# An antibody Fv against a Halobacillus heavy-metal-associated domain

A tryptophan in a loop is the most distinctive residue of this site on the target, a heavy-metal-associated domain-containing protein from an unclassified Halobacillus. Around it lie alanines, a helix carrying aspartates and a strand with an arginine. Every structure and binding outcome described here is computed, and none is measured.

Target sequence: MKEMTLKVKEITGPSDKDIITDNLAAVWGVRSTKVNAPLGEVTISYNEEAASRVDIEQAVKNAGFTLI

Starting Fv, heavy-chain and light-chain variable domains: VH: QVQLQESGPGLVKPSETLSLTCTVSGGSVISSNSDWGWIRQPPGKGLEWIGSILHSGRTYYNPSLKSRVTISVDTSKNQFSLKMNSMTAADTAVYYCARRVVNENRNVVPGSSGLKNYWGQGTLVTVSS VL: QSALTQPPSVSGAPGQRVAISCTGSSAYGDSLSGVHWYQQLPRTAPKLLIYGNKKRPSGVPDRFSGSQSGTSASLVITGLQPEDEADYFCQSKDVIQPILVFGTGTKVTVL

Backbone model:
Amino acid sequence: MKEMTLKVKEITGPSDKDIITDNLAAVWGVRSTKVNAPLGEVTISYNEEAASRVDIEQAVKNAGFTLI
Amino acid sequence: QVQLQESGPGLVKPSETLSLTCTVSGGSVISSNSDWGWIRQPPGKGLEWIGSILHSGRTYYNPSLKSRVTISVDTSKNQFSLKMNSMTAADTAVYYCARRVVNENRNVVPGSSGLKNYWGQGTLVTVSS
Amino acid sequence: QSALTQPPSVSGAPGQRVAISCTGSSAYGDSLSGVHWYQQLPRTAPKLLIYGNKKRPSGVPDRFSGSQSGTSASLVITGLQPEDEADYFCQSKDVIQPILVFGTGTKVTVL
Repeated sequence: MKEMTLKVKEITGPSDKDIITDNLAAVWGVRSTKVNAPLGEVTISYNEEAASRVDIEQAVKNAGFTLI
Repeated sequence: QVQLQESGPGLVKPSETLSLTCTVSGGSVISSNSDWGWIRQPPGKGLEWIGSILHSGRTYYNPSLKSRVTISVDTSKNQFSLKMNSMTAADTAVYYCARRVVNENRNVVPGSSGLKNYWGQGTLVTVSS
Repeated sequence: QSALTQPPSVSGAPGQRVAISCTGSSAYGDSLSGVHWYQQLPRTAPKLLIYGNKKRPSGVPDRFSGSQSGTSASLVITGLQPEDEADYFCQSKDVIQPILVFGTGTKVTVL
């Protein structure tokens, strides 16, 4: 298990947290997601043998967010 | 609208290999927003996930079945398939293929059809001599 | 295999509220994430009822609601109707082994 924190532009509404969390939860190997919307931080706990950083970043991009 | 239909034999002899195919219509089996799965349900019992295949070709299997299961995609026929070796009476079940939608986008209206899981109608497979 | 436990049955009269629990034990007791709920009417394929813990697909009545806290999730049916008599399954995943897991199933009976 590893943990990473992504910086994400403009997490502004309550639906935004849920969408980020749901898209990350669909990635095989993502264990948990914590969203700090004021800081624009998304912290992901994941199984590095089942999910790569690229997979995790793409899930956030697919949700309609920009990574910093 | 995506639709899924299972096809294959309804009767399999003990120790033989089950081969099922799921035909996808109204969408592409290689769509990057979907995973494709097989689930089974013994009569009167609960649902058991067998395995899934991603649009990338990567597969995940239920560990209790992994040694005898293979899931594959045939892009030319827009199908994905299940092979399960060494069938026994305990494998008698309704077999479902299913689509899992893996992406939402905050700029797309919630509840669109691209955000939903779809199941085929199921096919009963009986293992009997 | 039985990583998600549901009560075998619940019942209620028309118009009443019923709740179905879905309790997970991962290898490390983690919170449930991305819980889906399926309704299965007799002799039919399961139908997605709730996704992402609490979201309803288009066409699902708002008397169905989902919630999640810790290792537990809940499906609530308010204003219970005769057509709600069905089997209900939760689904989540186990991330230690990257697999999908269904709950044990709950039969809802409308009295």

Numbering runs sequentially along each chain and follows no antibody scheme. Each mutant is built on the reference, meaning the best design so far, and compared with it.

## The light chain beside the acidic helix

The first swap is light-chain G34R, in CDR-L1, where the glycine only grazes target Ala25. Predicted affinity increases, and the mutant becomes the reference. The arginine forms salt bridges with target Asp18 and Asp22 and lies against Thr21 and Ala25. A long, positive side chain probably suits this spot because it can rest along the helix while its tip reaches the carboxylates.

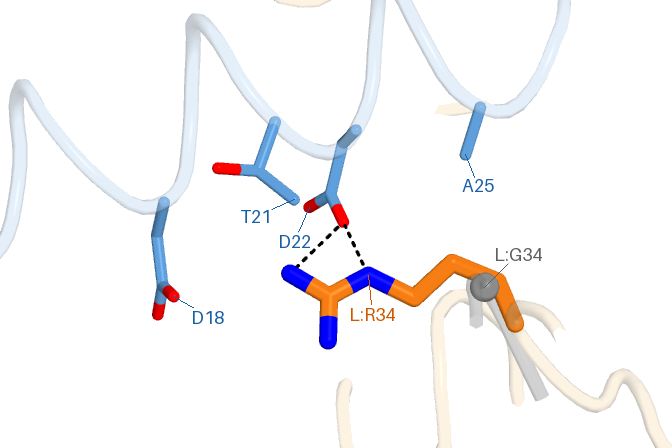
Light-chain G34R with target Asp18, Thr21, Asp22 and Ala25, with the old side chain in gray, the new one in orange and target residues in blue, as in all the close-ups. In every panel, a dashed line is a polar contact in that particular model; the text goes by what most predictions agree on, which may be fewer bonds.

Light-chain G52A adds a methyl group to a CDR-L2 glycine that makes slight contact with target Asp22. The swap is predicted to be harmless but brings no gain, so the reference stays. Alanine remains just as marginal to the interface. Light-chain Arg34 loses its salt bridge to target Asp18, which suggests that this particular pairing is dispensable.

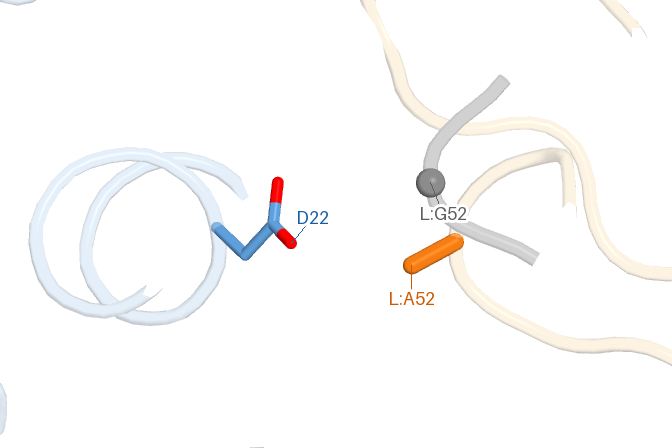
Light-chain G52A beside target Asp22.

## The heavy-chain loops

Heavy-chain Y60L replaces a CDR-H2 tyrosine that sits against target Trp28 and Ala50 and hydrogen-bonds to the Ala50 backbone. It is predicted to be harmful and is dropped. Leucine still meets Trp28 but no longer reaches Ala50. Farther away, heavy-chain Arg106 gains contact with target Gly64, and light-chain Lys54 loses its salt bridge to Asp18. A branched side chain may cover the Trp28 and Ala50 surface less well than a flat ring.

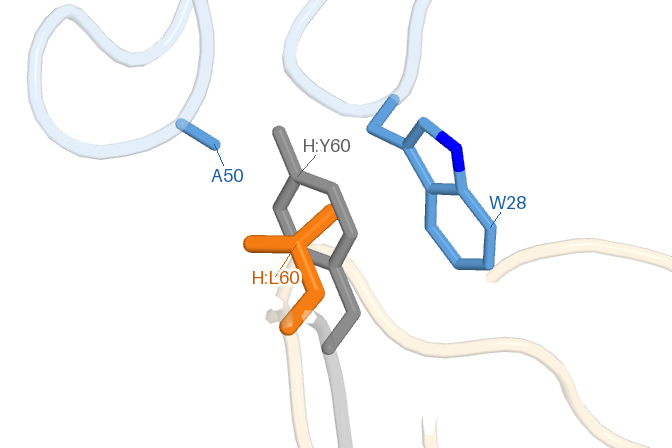
Heavy-chain Y60L with target Trp28 and Ala50.

In CDR-H3, heavy-chain N105Q lengthens an asparagine that hydrogen-bonds to the backbone of target Asn62 and touches Ala63. Predicted affinity is essentially unchanged, and the asparagine stays. Glutamine keeps the Ala63 contact without the hydrogen bond, while light-chain Lys55 picks up a salt bridge to target Asp18. Either the lost bond matters little or the changes offset each other.

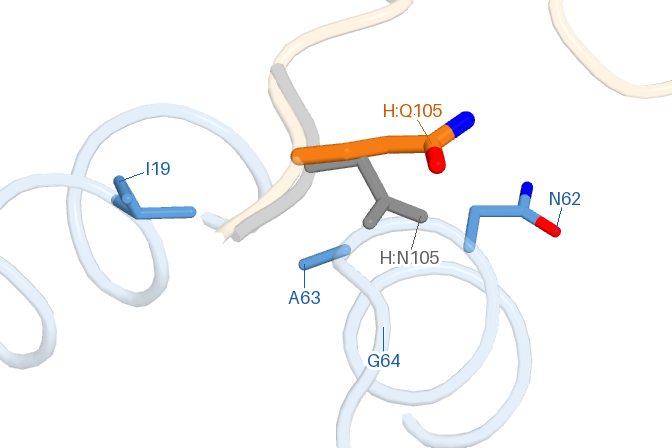
Heavy-chain N105Q near target Ile19, Asn62, Ala63 and Gly64.

Next door is heavy-chain R106F. The arginine forms a salt bridge with target Asp16, hydrogen-bonds to the backbone of Glu10 and Gly64, and leans on Phe65, while its own backbone bonds to that of Ala63. Predicted affinity decreases sharply, and the mutant is discarded. It cannot be placed reliably on the target, so its contacts are unknown. Phenylalanine has neither a charge nor side-chain hydrogen-bond donors, and the likely explanation is that the arginine's polar network anchors this loop.

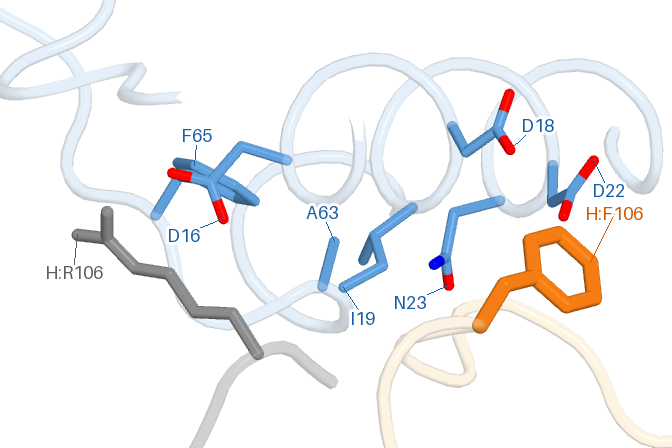
Heavy-chain R106F, laid onto the earlier design's pose, with target Asp16, Asp18, Ile19, Asp22, Asn23, Ala63 and Phe65.

Heavy-chain S52D changes a CDR-H2 serine that lies against target Trp28. This swap is predicted to be very harmful and is not kept. Again, no dependable binding pose emerges. Aspartate is larger than serine and charged, and burying it beside the indole ring, in a pocket that already holds heavy-chain Asp35, is probably costly.

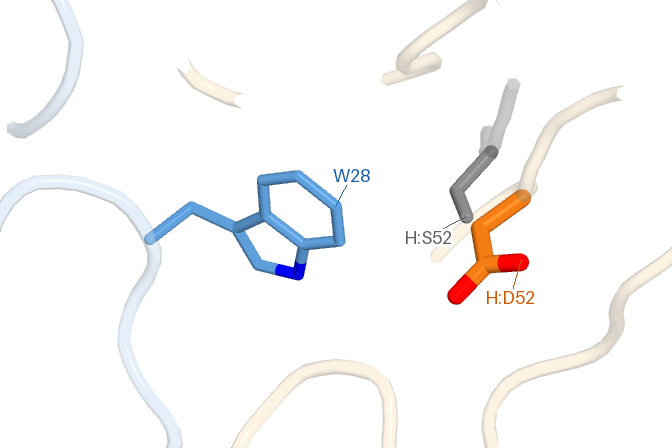
Heavy-chain S52D beside target Trp28.

Heavy-chain R58Y, also in CDR-H2, replaces an arginine that touches target Ala50 and hydrogen-bonds to the backbone of Glu49 and Ala50. Predicted affinity decreases, so the arginine stays. Tyrosine rests against Glu49 without making those bonds. The light chain's contacts shift too: its Tyr28 meets target Arg31, its Ser31 meets target Ser32 and the Thr33 backbone, and its Arg34 leaves target Ala25. These new contacts apparently cannot make up for a flexible, positive side chain that donates hydrogen bonds to the target loop.

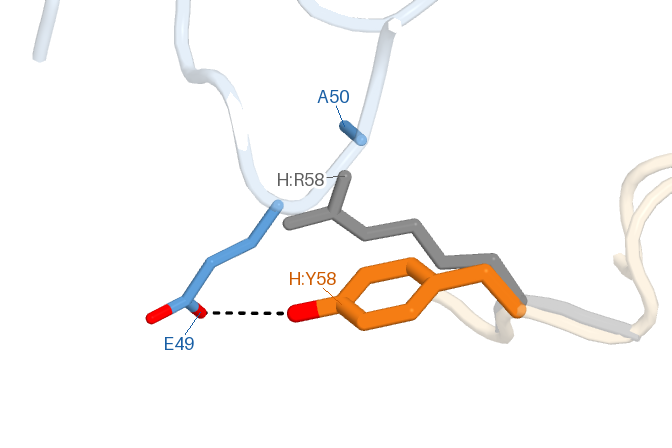
Heavy-chain R58Y with target Glu49 and Ala50, the old binder laid onto the new pose.

## Around target Trp28 and Arg31

Heavy-chain Y60M + light-chain I99Y pairs two swaps. The tyrosine contacts target Trp28 and Ala50, including the Ala50 backbone, whereas the CDR-L3 isoleucine only brushes Trp28. The pair is predicted to be harmful and is set aside. Methionine reaches both target residues without the hydrogen bond, and light-chain Tyr99 stays peripheral. Losing the ring at heavy-chain position 60 is a plausible cause, but neither swap is isolated here.

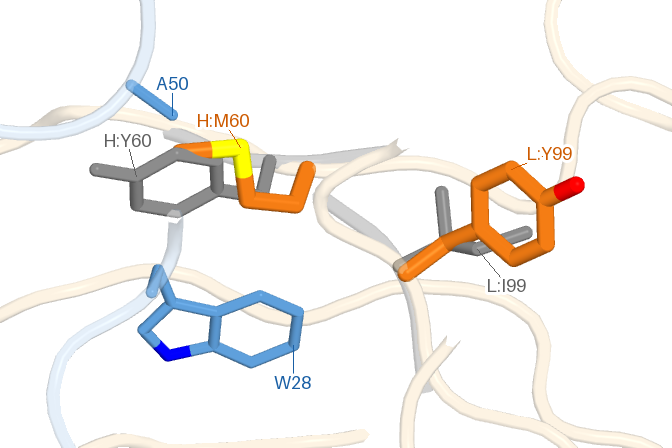
Heavy-chain Y60M + light-chain I99Y with target Trp28 and Ala50.

Heavy-chain Y60L + light-chain I99Y starts from the same tyrosine against Trp28 and Ala50, and the same isoleucine at the edge of Trp28. Predicted affinity decreases, and the reference holds. Leucine touches only Trp28, light-chain Tyr99 hardly engages it, and light-chain Lys54 loses its salt bridge to target Asp18. Since Y60L alone is also predicted to be harmful, it could account for the result, and I99Y does not rescue it.

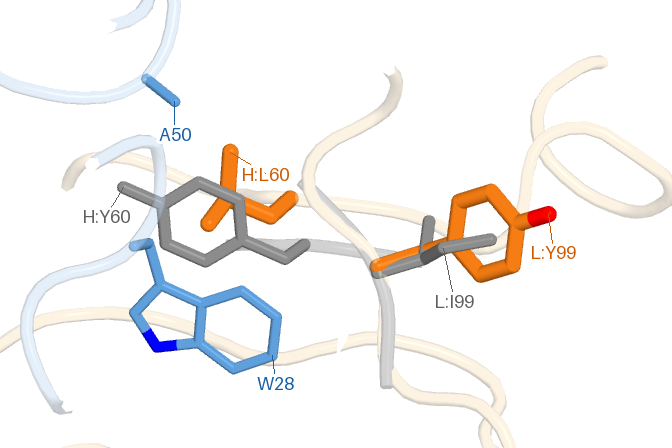
Heavy-chain Y60L + light-chain I99Y with target Trp28 and Ala50.

Heavy-chain Y60V puts a shorter side chain in place of the tyrosine spanning target Trp28 and Ala50. The swap is predicted to be harmful and is not carried forward. Valine keeps contact with Trp28 and loses Ala50. Hydrophobicity alone appears insufficient here, with reach and shape also mattering.

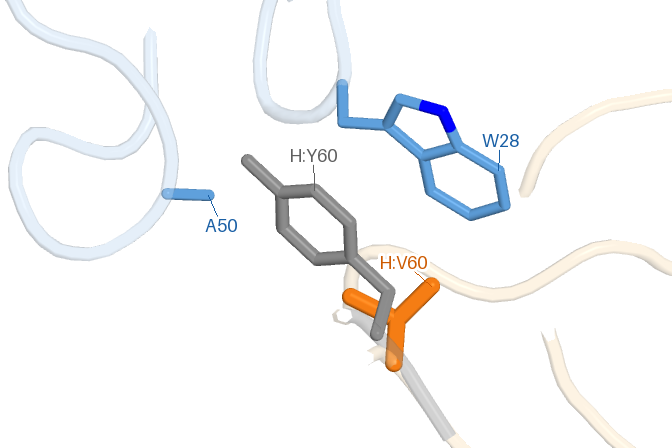
Heavy-chain Y60V with target Trp28 and Ala50.

Light-chain V95S alters a CDR-L3 valine that rests against target Arg31. It is predicted to be harmless, with no advantage over the reference, so valine remains. Serine makes only glancing contact with Arg31, suggesting that the valine's contact contributes little.

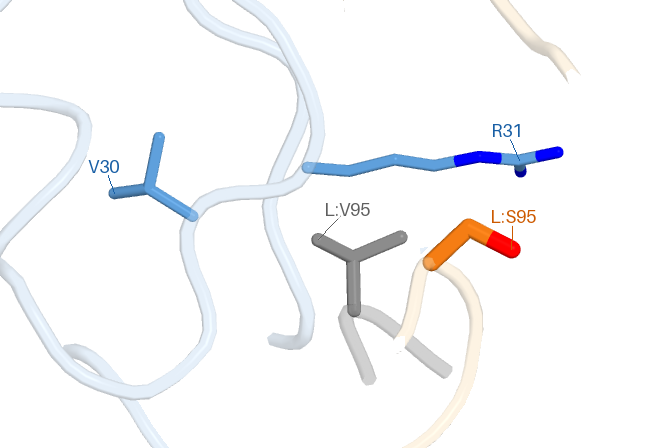
Light-chain V95S near target Val30 and Arg31.

Heavy-chain S52W returns to the serine lying against target Trp28. Predicted affinity decreases, and the serine stays. The new tryptophan does contact Trp28, as do heavy-chain Arg100 and light-chain Pro98. However, heavy-chain Trp49, in the framework, loses Trp28, and heavy-chain Val102 loses target Asn23. The bulky ring seems to rearrange a pocket that already fits. Together with S52D, this points to a small, neutral residue at this position.

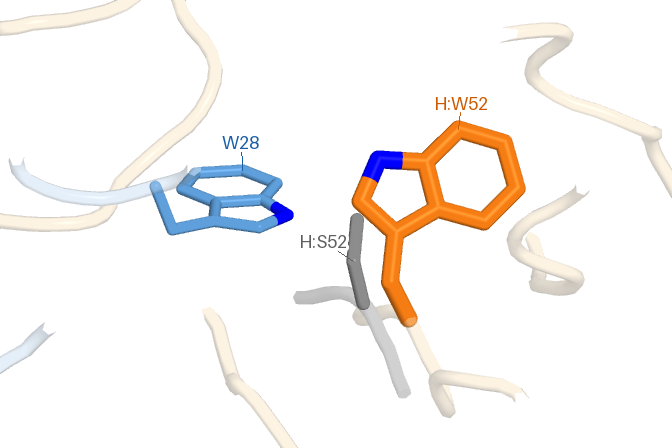
Heavy-chain S52W beside target Trp28.

Heavy-chain D35W + light-chain K55N replaces a CDR-H1 aspartate that hydrogen-bonds to target Trp28 and a CDR-L2 lysine that forms a salt bridge with target Asp22. The combination is predicted to be harmful and is dropped. Heavy-chain Trp35 touches Trp28 without the hydrogen bond, and light-chain Asn55 scarcely reaches Asp22. In CDR-H3, Glu104 comes against target Asp22, and Arg106 trades its hydrogen bond to Gly64 for simple contact. Each swap removes a polar interaction, so either or both could be responsible.

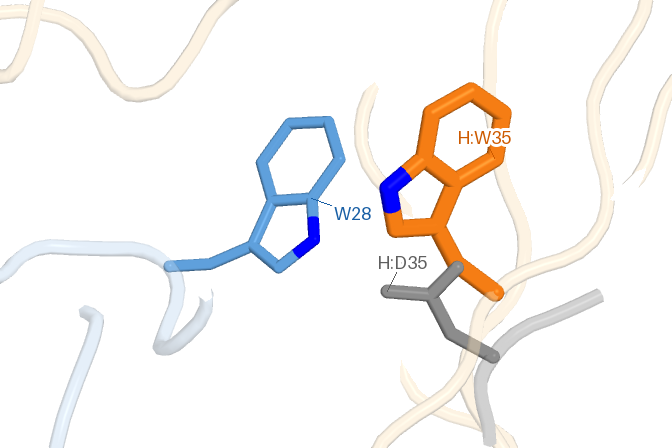
Heavy-chain D35W beside target Trp28.

Heavy-chain Y60F removes only the hydroxyl from the tyrosine that contacts target Trp28 and Ala50 and bonds to the Ala50 backbone. This is predicted to be helpful, and the mutant becomes the reference. Phenylalanine keeps contact with both residues and gives up the hydrogen bond. That bond is therefore unlikely to be what leucine, valine and methionine lack, and the aromatic ring is the better candidate. The contacts do not explain why losing the hydroxyl helps, though burying it may cost more than its bond returns.

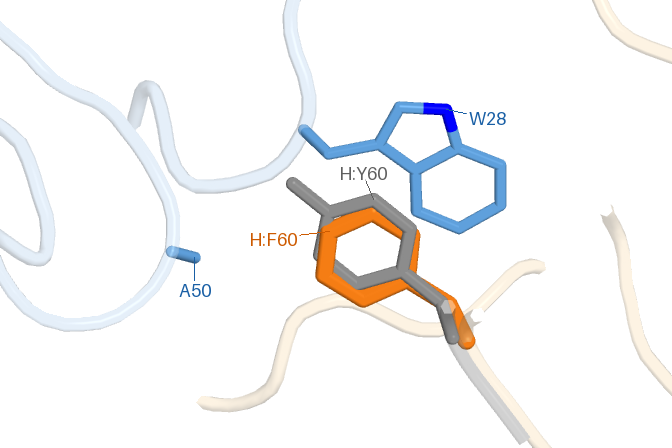
Heavy-chain Y60F with target Trp28 and Ala50.

Light-chain G29I + P98I changes a CDR-L1 glycine with no consistent target contact and a CDR-L3 proline that touches target Ala50. Predicted affinity increases, and both swaps enter the reference. Light-chain Ile29 stays off the target, while Ile98 contacts Trp28 as well as Ala50. Light-chain Leu32 now meets target Arg31, and the backbone of light-chain Ile96 hydrogen-bonds to target Asn47. Heavy-chain Arg58 gains a salt bridge to target Asp55 and keeps its bond to the Ala50 backbone, but loses the Glu49 bond and its nonpolar contact with Ala50. Light-chain Arg34 lets go of target Asp18. Fuller enclosure of Trp28 is a plausible reason for the gain, although G29I could act through loop shape and neither swap is tested alone.

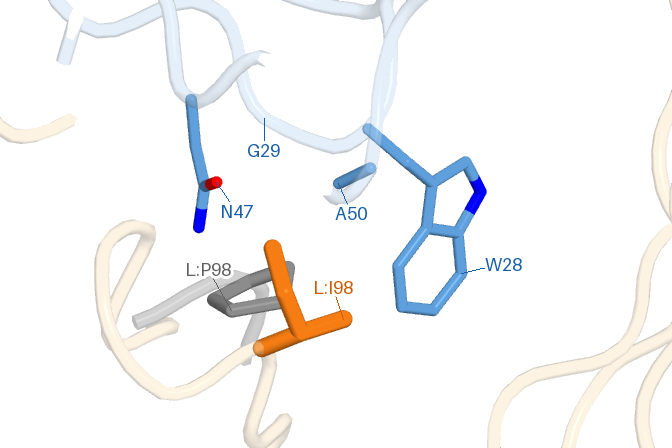
Light-chain P98I with target Trp28, Gly29, Asn47 and Ala50.

## Charges facing target Asp55 and Asp22

Heavy-chain R58N + light-chain R34Y replaces two arginines. The heavy-chain one bonds to the target Ala50 backbone and pairs with Asp55, and the light-chain one pairs with Asp22 and touches Ala25. Predicted affinity decreases steeply, and the reference is unchanged. Heavy-chain Asn58 has no lasting contact with the target, and light-chain Tyr34 retains only Ala25. Losing salt bridges on separate sides of the site probably explains the drop. This fits the single swaps at both positions, but the share of each is unknown.

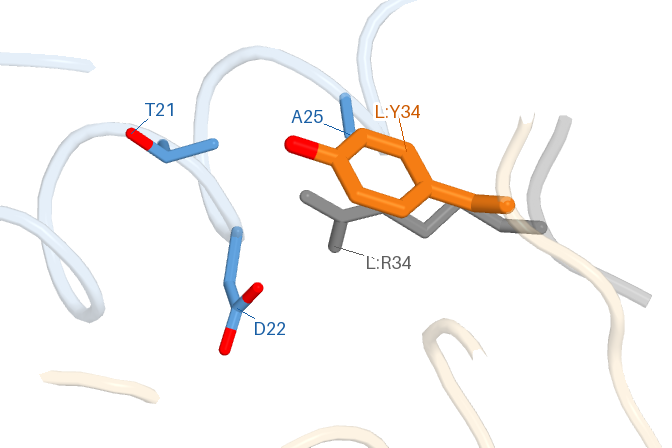
Light-chain R34Y with target Thr21, Asp22 and Ala25.

Heavy-chain E104Y replaces a CDR-H3 glutamate that lies against target Asp22, putting like charges close together, while its backbone hydrogen-bonds to target Asn23. The swap is predicted to be helpful and is kept. Tyrosine preserves the backbone bond and lies against both Asp22 and Asn23. The gain likely comes from relieving repulsion, from covering more of the helix, or from both.

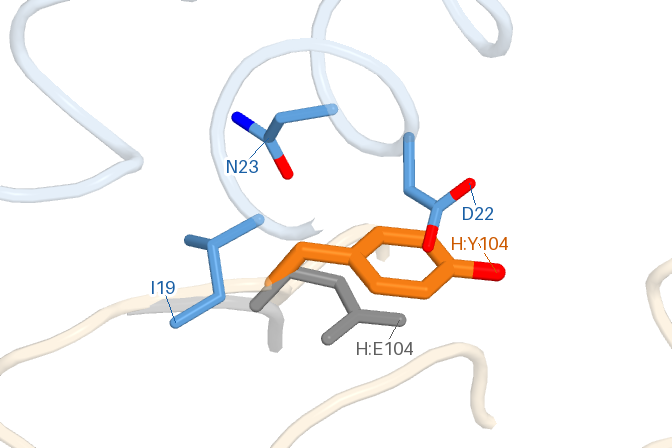
Heavy-chain E104Y with target Ile19, Asp22 and Asn23.

## The whole interface

The best design carries heavy-chain Y60F + E104Y and light-chain G29I + G34R + P98I. Its predicted affinity is far higher than that of the starting Fv, and its interface is modelled with confidence.

Final sequences: VH: QVQLQESGPGLVKPSETLSLTCTVSGGSVISSNSDWGWIRQPPGKGLEWIGSILHSGRTFYNPSLKSRVTISVDTSKNQFSLKMNSMTAADTAVYYCARRVVNYNRNVVPGSSGLKNYWGQGTLVTVSS VL: QSALTQPPSVSGAPGQRVAISCTGSSAYIDSLSRVHWYQQLPRTAPKLLIYGNKKRPSGVPDRFSGSQSGTSASLVITGLQPEDEADYFCQSKDVIQIILVFGTGTKVTVL

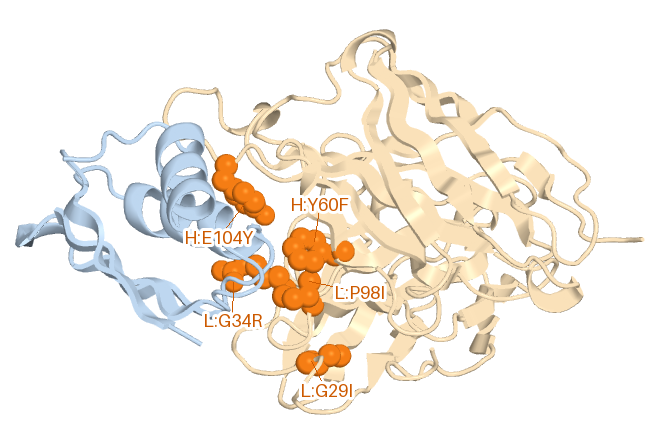
The whole final complex, with the target in pale blue, the binder in pale orange and side chains that differ from the start as orange spheres.

The predictions favor a snug pocket around target Trp28, lined by heavy-chain Trp49, Leu54 and Phe60 and light-chain Ile98 and Leu100. Heavy-chain position 60 does best with an aromatic ring that also covers Ala50, and position 52 with a small, neutral side chain. Heavy-chain Asp35 supplies a hydrogen bond to Trp28, though its contribution is not tested alone.

Around this pocket, the predictions favor positive side chains facing the target's aspartates and exposed backbone. Heavy-chain Arg106 serves Asp16 and the backbone of Glu10 and Gly64, heavy-chain Arg58 serves the Ala50 backbone, and light-chain Arg34, alongside Lys55, serves Asp22. Heavy-chain position 104, also next to Asp22, prefers a neutral ring to an acid. Light-chain positions 52 and 95 and heavy-chain position 105 tolerate the modest swaps tried.

The changes the predictions disfavor are charge or bulk at heavy-chain position 52, aliphatic side chains at heavy-chain position 60, and aromatic rings in place of the anchoring arginines.